# Study Guide: Refining a Nanobody Against a PepSY Domain

The target is a PepSY domain-containing protein from Pseudomonadota. The binder is a nanobody, a single antibody domain that reaches its target mainly through three loops, CDR1 to CDR3. Structures and outcomes alike are computed: a model's judgment of the predicted interface, not a laboratory assay, settles each answer below.

Target sequence: MKKIQSILMVSMLLGTISVPAMADNDERIYRENRNQYITHDKAREIAIESVGGGYVKHDDVDFEYNRQYGAHFEVEVHGQDGREYEIKIDAKTGKVLYKHQDQ

Starting binder sequence: QVQLVESGGGLVQAGGSLRLSCAASGSIGSIDDMGWYRQAPGKQRELVAVIIGGKTTQYADSVEGRSTISSDNAKNTVYLQLSSLKPEDTAVYYCNAVENRPRKSEKSPFYWGQGTQVTVSS

The two are predicted to dock like this:
Amino acid sequence: MKKIQSILMVSMLLGTISVPAMADNDERIYRENRNQYITHDKAREIAIESVGGGYVKHDDVDFEYNRQYGAHFEVEVHGQDGREYEIKIDAKTGKVLYKHQDQ
Amino acid sequence: QVQLVESGGGLVQAGGSLRLSCAASGSIGSIDDMGWYRQAPGKQRELVAVIIGGKTTQYADSVEGRSTISSDNAKNTVYLQLSSLKPEDTAVYYCNAVENRPRKSEKSPFYWGQGTQVTVSS
Repeated sequence: MKKIQSILMVSMLLGTISVPAMADNDERIYRENRNQYITHDKAREIAIESVGGGYVKHDDVDFEYNRQYGAHFEVEVHGQDGREYEIKIDAKTGKVLYKHQDQ
Repeated sequence: QVQLVESGGGLVQAGGSLRLSCAASGSIGSIDDMGWYRQAPGKQRELVAVIIGGKTTQYADSVEGRSTISSDNAKNTVYLQLSSLKPEDTAVYYCNAVENRPRKSEKSPFYWGQGTQVTVSS
């Protein structure tokens, strides 16, 4: 039996009316709650400001939802000084939850 | 591995122009961001210009309006055109490249060139 059939049966047994797409649960959470969250562009701005300038690697601002940080953005910044930073930003408030310099 | 080779530096008079080139070679298929930093004597390295994700350009305030970053993807080369050069633009200019990562949990590999000297005389 294929895994897709098993996943669909579990979803139906849980009785949910709206069955989410299996591809990306975090992106679905963002879209369904968009009015509660800051934009990806705002998160980009906050991340760059938090390290004194630079740019977001790959122009990639990732929304994630997990138990440790809740709804937050993950951002890699190549700093104005050439240093590398990992930033996590609260998606509701824009507060920087985590900042680590990798060099 | 990726190798970056800068060229086009040299001595130029204030008010003049220069075009810097950075050719990438090696395992370059995953390069996603390319740009330029510079370091003047006794100063911290600073971002000059970058093309992010192959499309979005960003410039430092100090060169905005008198610089253009561009790419020739067929040649795996990024260019920095500087005009209205000032003595303050005197620095070693470094090419930088950032690879796309295979998984979000991994850090993006990045590379520096050896640098090309730009000297602007008054």

Residues are numbered sequentially along each chain, not by an antibody scheme.

## How the starting design sits

In the modelled complex, all three CDRs and part of the framework meet the target. In CDR1, the binder's D32 and D33 reach the target's H58, and D33 also lies against Y55. In CDR2, V50 and I52 rest on Y55, while Q58 hydrogen-bonds to the backbone of G54. CDR3 meets a strongly acidic surface: R101 forms salt bridges with the target's D60, D62 and E76, K104 pairs with D62, and K107 with D102. S108 hydrogen-bonds to H58 and E76, V98 covers K57, and F110 lies against E84 and Q103. From the framework, L47 pairs with Q80 backbone to backbone, and Y37, Q44 and W112 cover nearby residues.

Each step below starts from the current lead, the best design so far.

## D33→Q + F110→Y

D33, in CDR1, touches the target's Y55 and the backbone of H58. F110, in CDR3, packs against E84 and Q103. Determine whether the D33→Q + F110→Y variant is predicted to retain, exceed or fall short of the binding of the current lead.

It falls far short, so the starting design stays in the lead. The model finds no reliable pose, so new contacts can't be read. Both substitutions keep some polarity or aromaticity, and nothing here shows which one does the harm.

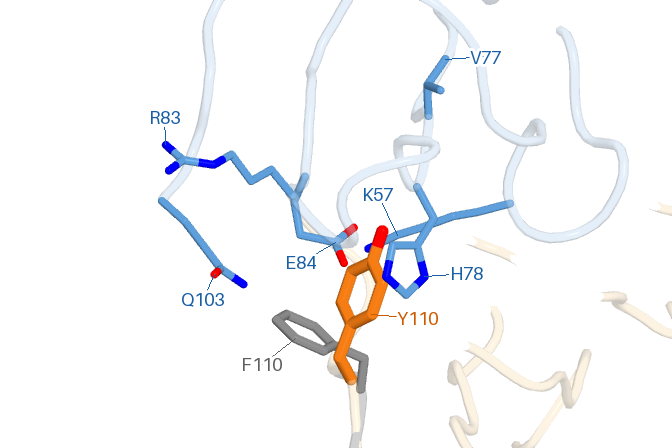
F110→Y in close-up, laid onto the earlier design's pose, with the old side chain gray, the new one orange and target residues, including E84 and Q103, blue. Throughout, dashed lines are the polar contacts of just the one model drawn; the text goes by what most predictions agree on, which may be fewer bonds.

## V50→F + Q58→M

Both residues are in CDR2. V50 packs on the target's Y55, and Q58 hydrogen-bonds to the backbone of G54. Would this pair of substitutions be a predicted step backward for this binder?

Yes, binding is predicted to worsen, and the lead is unchanged. F50 and M58 both pack on Y55, but the bond to G54 is gone, as is K104's salt bridge with D62. A likely factor is that methionine's nonpolar side chain can't replace glutamine's hydrogen bond, though the two changes are not separated.

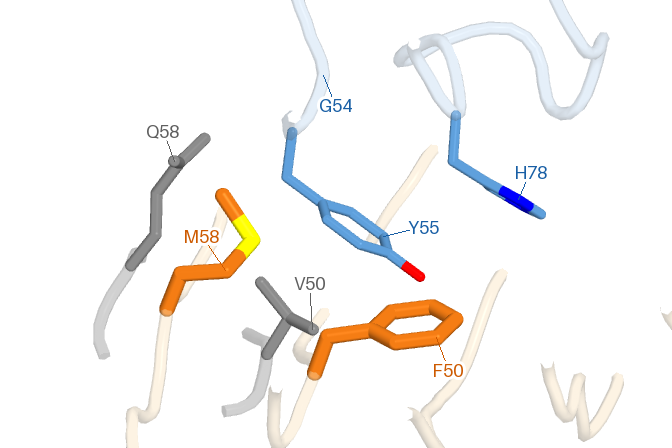
V50→F and Q58→M in close-up, with the target's G54, Y55 and H78.

## V50→S + K104→F

V50 again packs on the target's Y55. K104, in CDR3, packs on D62 and forms a salt bridge with it. Does this pair of substitutions tend to improve or spoil the predicted binding?

It tends to spoil it, badly, and the lead stands. No dependable pose emerges. Phenylalanine has no charge to offer D62, and serine is smaller and more polar than valine beside Y55; either loss could contribute.

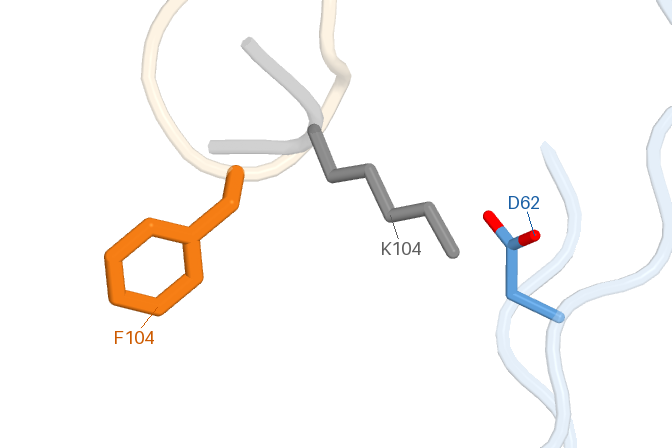
K104→F in close-up, laid onto the earlier design's pose, with the target's D62.

## V98→A + S108→T

Both residues are in CDR3. V98 packs on the target's K57, while S108 hydrogen-bonds to H58 and E76 and also bonds to E76 through its own backbone. Is the target predicted to be bound less tightly after this step?

Yes, much less tightly, so the lead is kept. The pose can't be trusted, leaving the cause open. Alanine does offer less surface than valine, and threonine adds bulk where serine fits, but the step doesn't tell these effects apart.

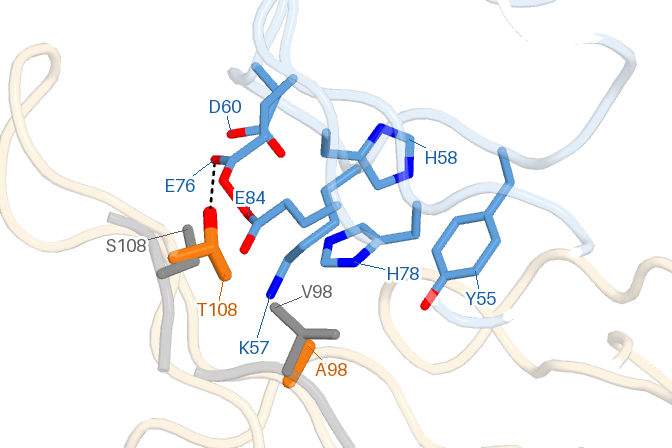
V98→A and S108→T in close-up, with target residues including K57, H58 and E76.

## D33→A

D33 packs on the target's Y55 and hydrogen-bonds to the backbone of H58. This time it changes alone. Does the D33→A variant lose predicted affinity for the target?

No, it is predicted to gain affinity, and A33 is carried forward in the new lead. A33 touches Y55 and K57. Nearby, D32 leaves H58 for K57, and V98 adds contact with H78. The hydrogen bond to H58 is lost, yet the small, uncharged side chain seems to suit this spot better, perhaps by letting the neighbouring contacts resettle.

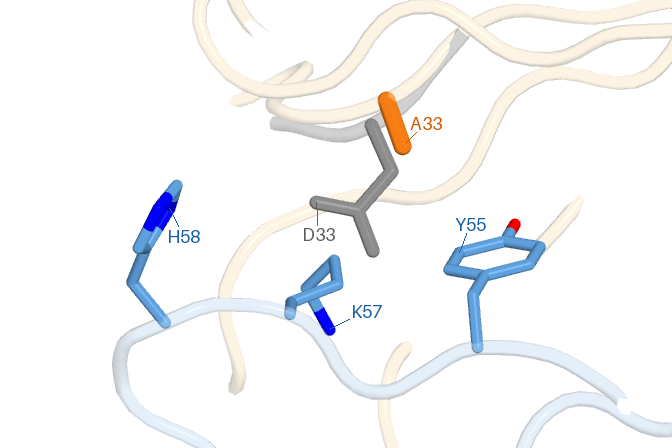
D33→A in close-up, with the target's Y55, K57 and H58.

## F110→E

In the current lead, F110 packs on the target's E84. Determine whether the F110→E variant is predicted to retain, exceed or fall short of the lead's binding.

It roughly retains it, and the lead keeps F110. E110 places a negative charge close to the negative E84, which would normally be unfavourable. The contacts don't explain why the prediction holds steady.

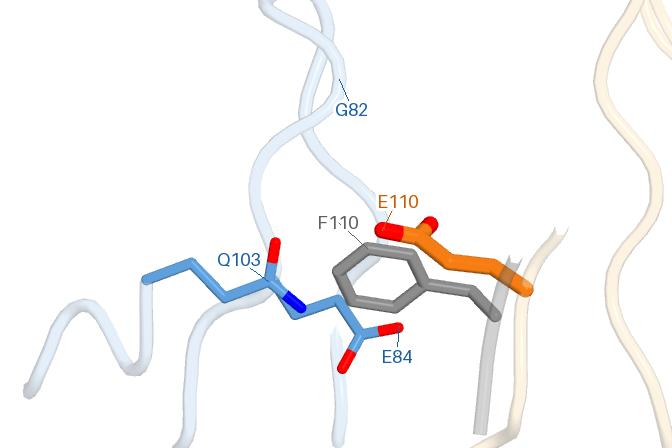
F110→E in close-up, with the target's G82, E84 and Q103.

## T56→R + K104→S

T56, in CDR2, has no steady contact with the target. K104 now forms a salt bridge with the target's D24 and packs on D62. Would changing both be a predicted step backward?

Yes, predicted binding worsens, and neither substitution is kept. R56 gains a hydrogen bond to the backbone of the target's V56, but S104 only grazes D62 and E64, and S108 loses its bond to D60. Giving up lysine's positive charge among acidic residues is a plausible cause, though R56 can't be cleared.

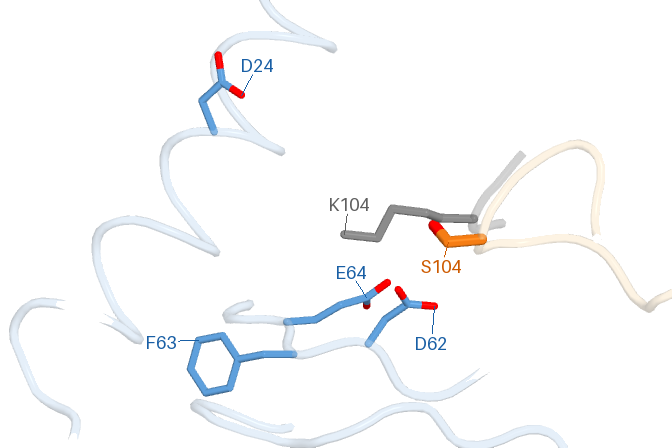
K104→S in close-up, with the target's D24, D62, F63 and E64.

## V50→M + V98→F

V50 packs on the target's Y55, and V98 on K57 and H78. Do these two larger side chains tend to improve or spoil the predicted binding?

They tend to spoil it, by a wide margin, so both valines remain in the lead. With no dependable pose, there are no new contacts to interpret. Extra bulk may be hard to accommodate at one or both positions.

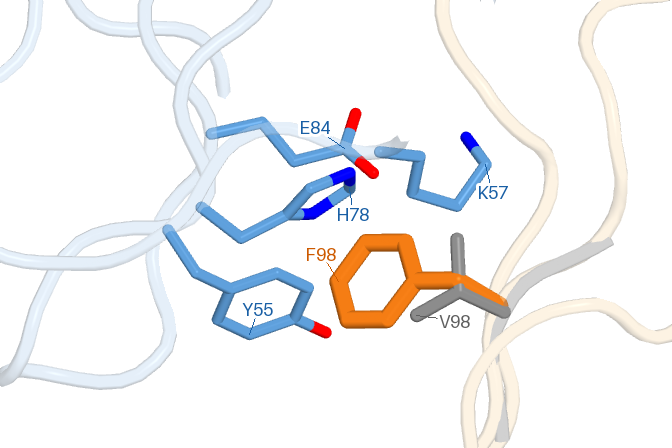
V98→F in close-up, laid onto the earlier design's pose, with the target's Y55, K57, H78 and E84.

## E99→D + R101→Y

Both residues are in CDR3. E99 bonds to the target's K57 through its backbone. R101 forms salt bridges with D60 and D62 and hydrogen-bonds to the backbone of D59. Is the target predicted to be bound less tightly after this step?

Yes, far less tightly, and the lead doesn't move. D99 keeps the backbone bond, but Y101 merely brushes K57. Tyrosine carries no positive charge for the aspartates, which probably matters, although E99 changed too.

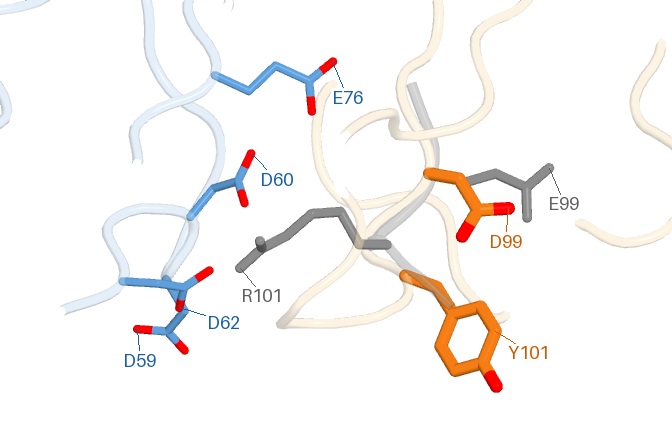
E99→D and R101→Y in close-up, with the target's D59, D60, D62 and E76.

## N100→K + R101→K

N100, in CDR3, only grazes the target's K57. Its neighbour R101 holds the aspartates as before. Does the double-lysine variant lose predicted affinity?

No, it is predicted to gain affinity, and both lysines join the lead. K101 keeps the salt bridge with D62, packs on D59 and bonds to it through its backbone. K100 lightly touches K57 and D59, and K104 picks up contacts with D26 and F63. One more positive charge near an acidic surface is a reasonable explanation, but the two substitutions aren't separated.

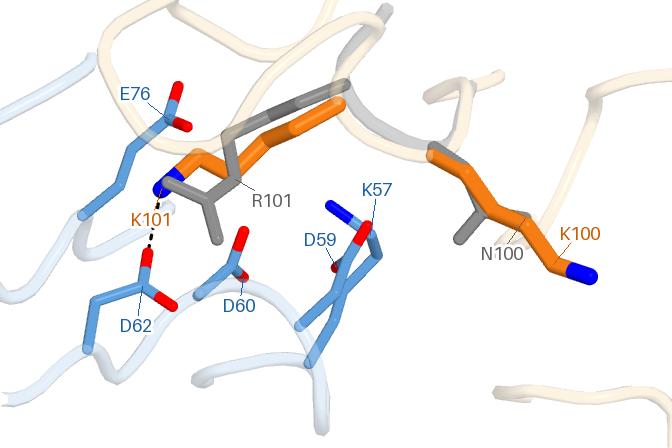
N100→K and R101→K in close-up, with target residues including K57, D59, D60 and D62.

## D32→S + I52→S

In the current lead, D32 packs on the target's K57 but sits near the like-charged D59. I52, in CDR2, packs on Y55 and K57. Determine whether the double-serine variant is predicted to retain, exceed or fall short of the lead's binding.

It falls far short, so D32 and I52 stay. S32 still touches K57, S52 has no steady contact, and the whole pose shifts. Serine is probably too small and polar to replace isoleucine's nonpolar packing, though the change at 32 may also contribute.

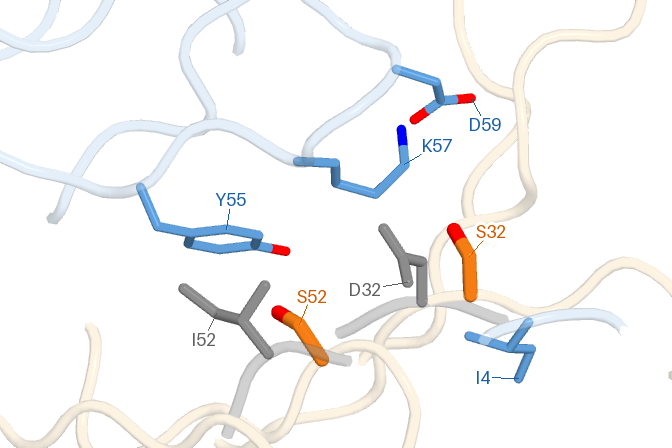
D32→S and I52→S in close-up, with target residues including Y55, K57 and D59.

## I28→T + F110→R

I28, in CDR1, has no steady contact with the target, and F110 packs on E84. Would this pair be a predicted step backward?

No, it is a predicted step forward, and T28 and R110 enter the lead. T28 still touches nothing steadily. R110 forms a salt bridge with E84 and hydrogen-bonds to the backbone of G82. Opposite charges meeting at E84 are the likeliest reason, but T28 arrived in the same step.

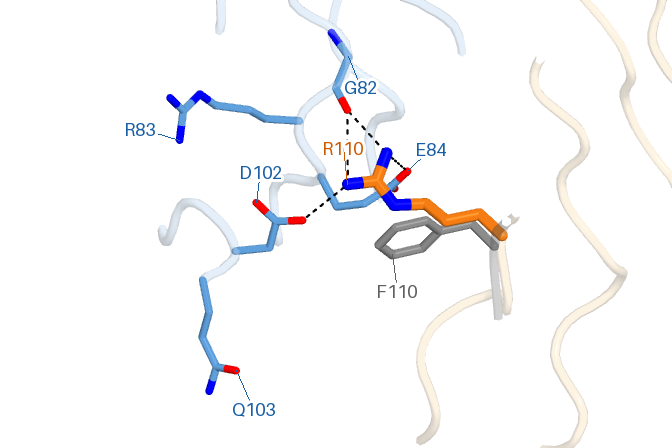
F110→R in close-up, with target residues including G82, E84 and D102.

## K101→Y

K101 packs on the target's D59, bonds to it through its backbone and forms a salt bridge with D62. Does tyrosine here, as the only change, tend to improve or spoil the predicted binding?

It tends to spoil it severely, and K101 remains. Y101 only skims K57, while S108 loses bonds to D60 and E76. With no other substitution involved, the loss traces to this position, most likely because the positive charge facing the aspartates is gone.

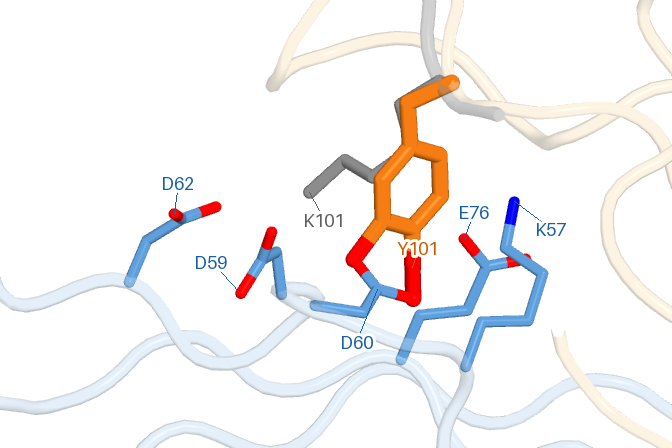
K101→Y in close-up, with the target's K57, D59, D60, D62 and E76.

## I52→Y + S108→T

I52 packs on the target's Y55 and K57. S108 hydrogen-bonds to K57, D60 and E76, and its backbone also bonds to E76. Is the target predicted to be bound less tightly after this step?

Yes, less tightly, and the lead is unchanged. Y52 touches the same two residues as I52, but T108 keeps only a side-chain bond to E76. The thinner hydrogen bonding at 108 may explain the drop, though Y52's bulk can't be ruled out.

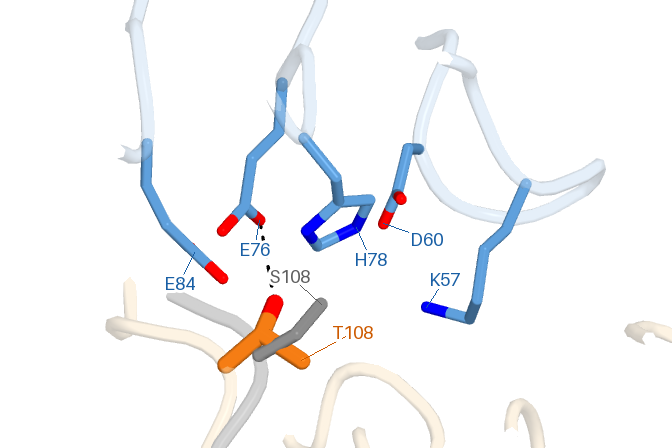
S108→T in close-up, with target residues including K57, D60 and E76.

## V98→L + E106→W

V98 packs on the target's K57, and E106, also in CDR3, barely meets E76. Does this variant lose predicted affinity?

Yes, some predicted affinity is lost, and neither substitution is kept. L98 reaches Y55, K57 and H78, and W106 spreads over E74, E76, E84, E86 and D102. More contact doesn't help here, perhaps because a large, uncharged aromatic ring is a poor match for so many acidic groups.

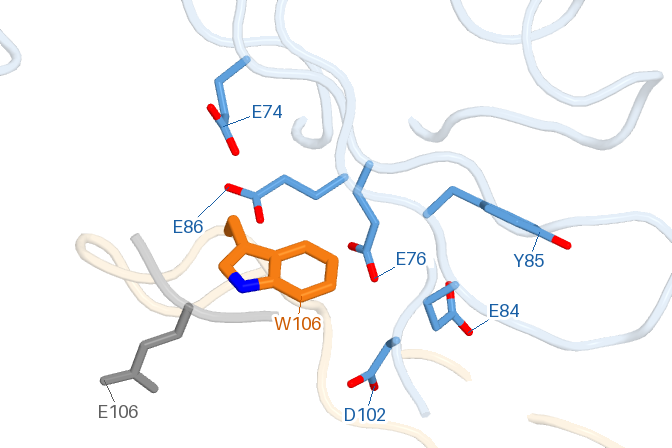
E106→W in close-up, with target residues including E74, E76, E84, E86 and D102.

## S108→K

S108 still holds its hydrogen bonds to the target's K57, D60 and E76. Lysine now replaces it, alone. Determine whether this variant is predicted to retain, exceed or fall short of the lead's binding.

It falls far short, so S108 stays. K108 gains salt bridges with D60 and E76 but sits close to the like-charged K57, and E99's backbone bond to K57 disappears. Lysine's size and its repulsion from K57 probably outweigh the new pairings.

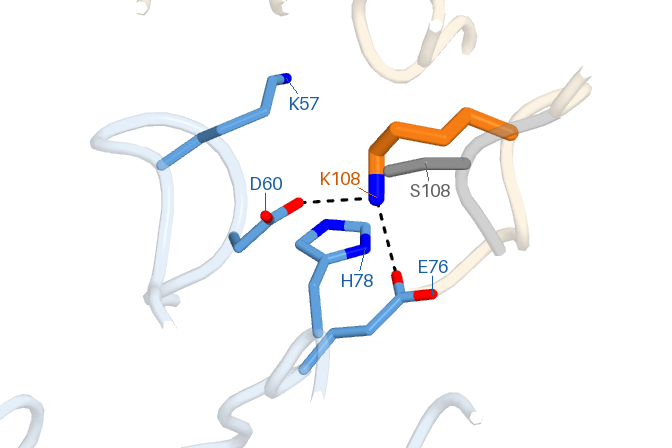
S108→K in close-up, with the target's K57, D60, E76 and H78.

## The finished design

The last lead is the overall best, and it is predicted to bind far better than the starting design. It carries I28→T, D33→A, N100→K, R101→K and F110→R.

Final binder sequence: QVQLVESGGGLVQAGGSLRLSCAASGSTGSIDAMGWYRQAPGKQRELVAVIIGGKTTQYADSVEGRSTISSDNAKNTVYLQLSSLKPEDTAVYYCNAVEKKPRKSEKSPRYWGQGTQVTVSS

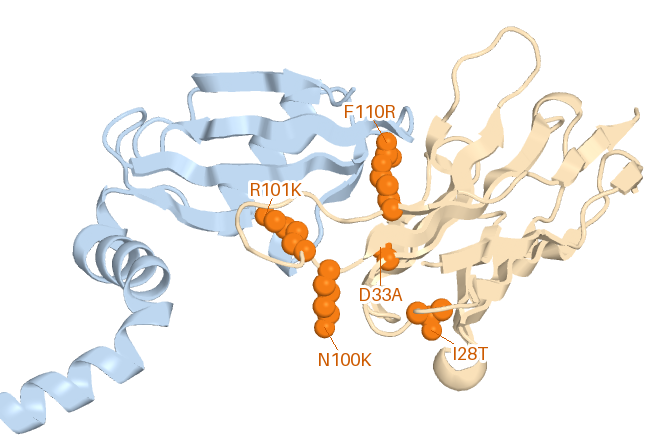
The whole final complex, with the target pale blue, the binder pale orange and the side chains that differ from the start shown as orange spheres.

## What this target wants from a binder

The predictions favor positive charge where CDR3 faces acidic residues, placed with care. Position 101 is the clearest case: arginine and lysine both serve near D59 and D62, while tyrosine fails, even as the only change. Position 104 also seems to want its lysine, though its replacements always came with another substitution. At 110, arginine looks best suited to E84, with the caveat that T28 came with it.

Charge alone is not enough. Position 108, close to K57 as well as D60 and E76, favors a small serine that can hydrogen-bond; lysine there is clearly unfavourable, and threonine appears only in losing pairs.

Around Y55 and K57, the predictions favor compact, nonpolar side chains: valine at 50 and 98, and isoleucine at 52. Every replacement tried at these sites lost ground, but always in company, so this advice is tentative. Alanine at 33 has firmer support, having improved the prediction alone. Glutamine at 58 is worth keeping for its bond to G54, again on shared evidence.

What to avoid, then, is removing positive charge beside the aspartates, crowding the serine at 108, and counting added contacts as added binding.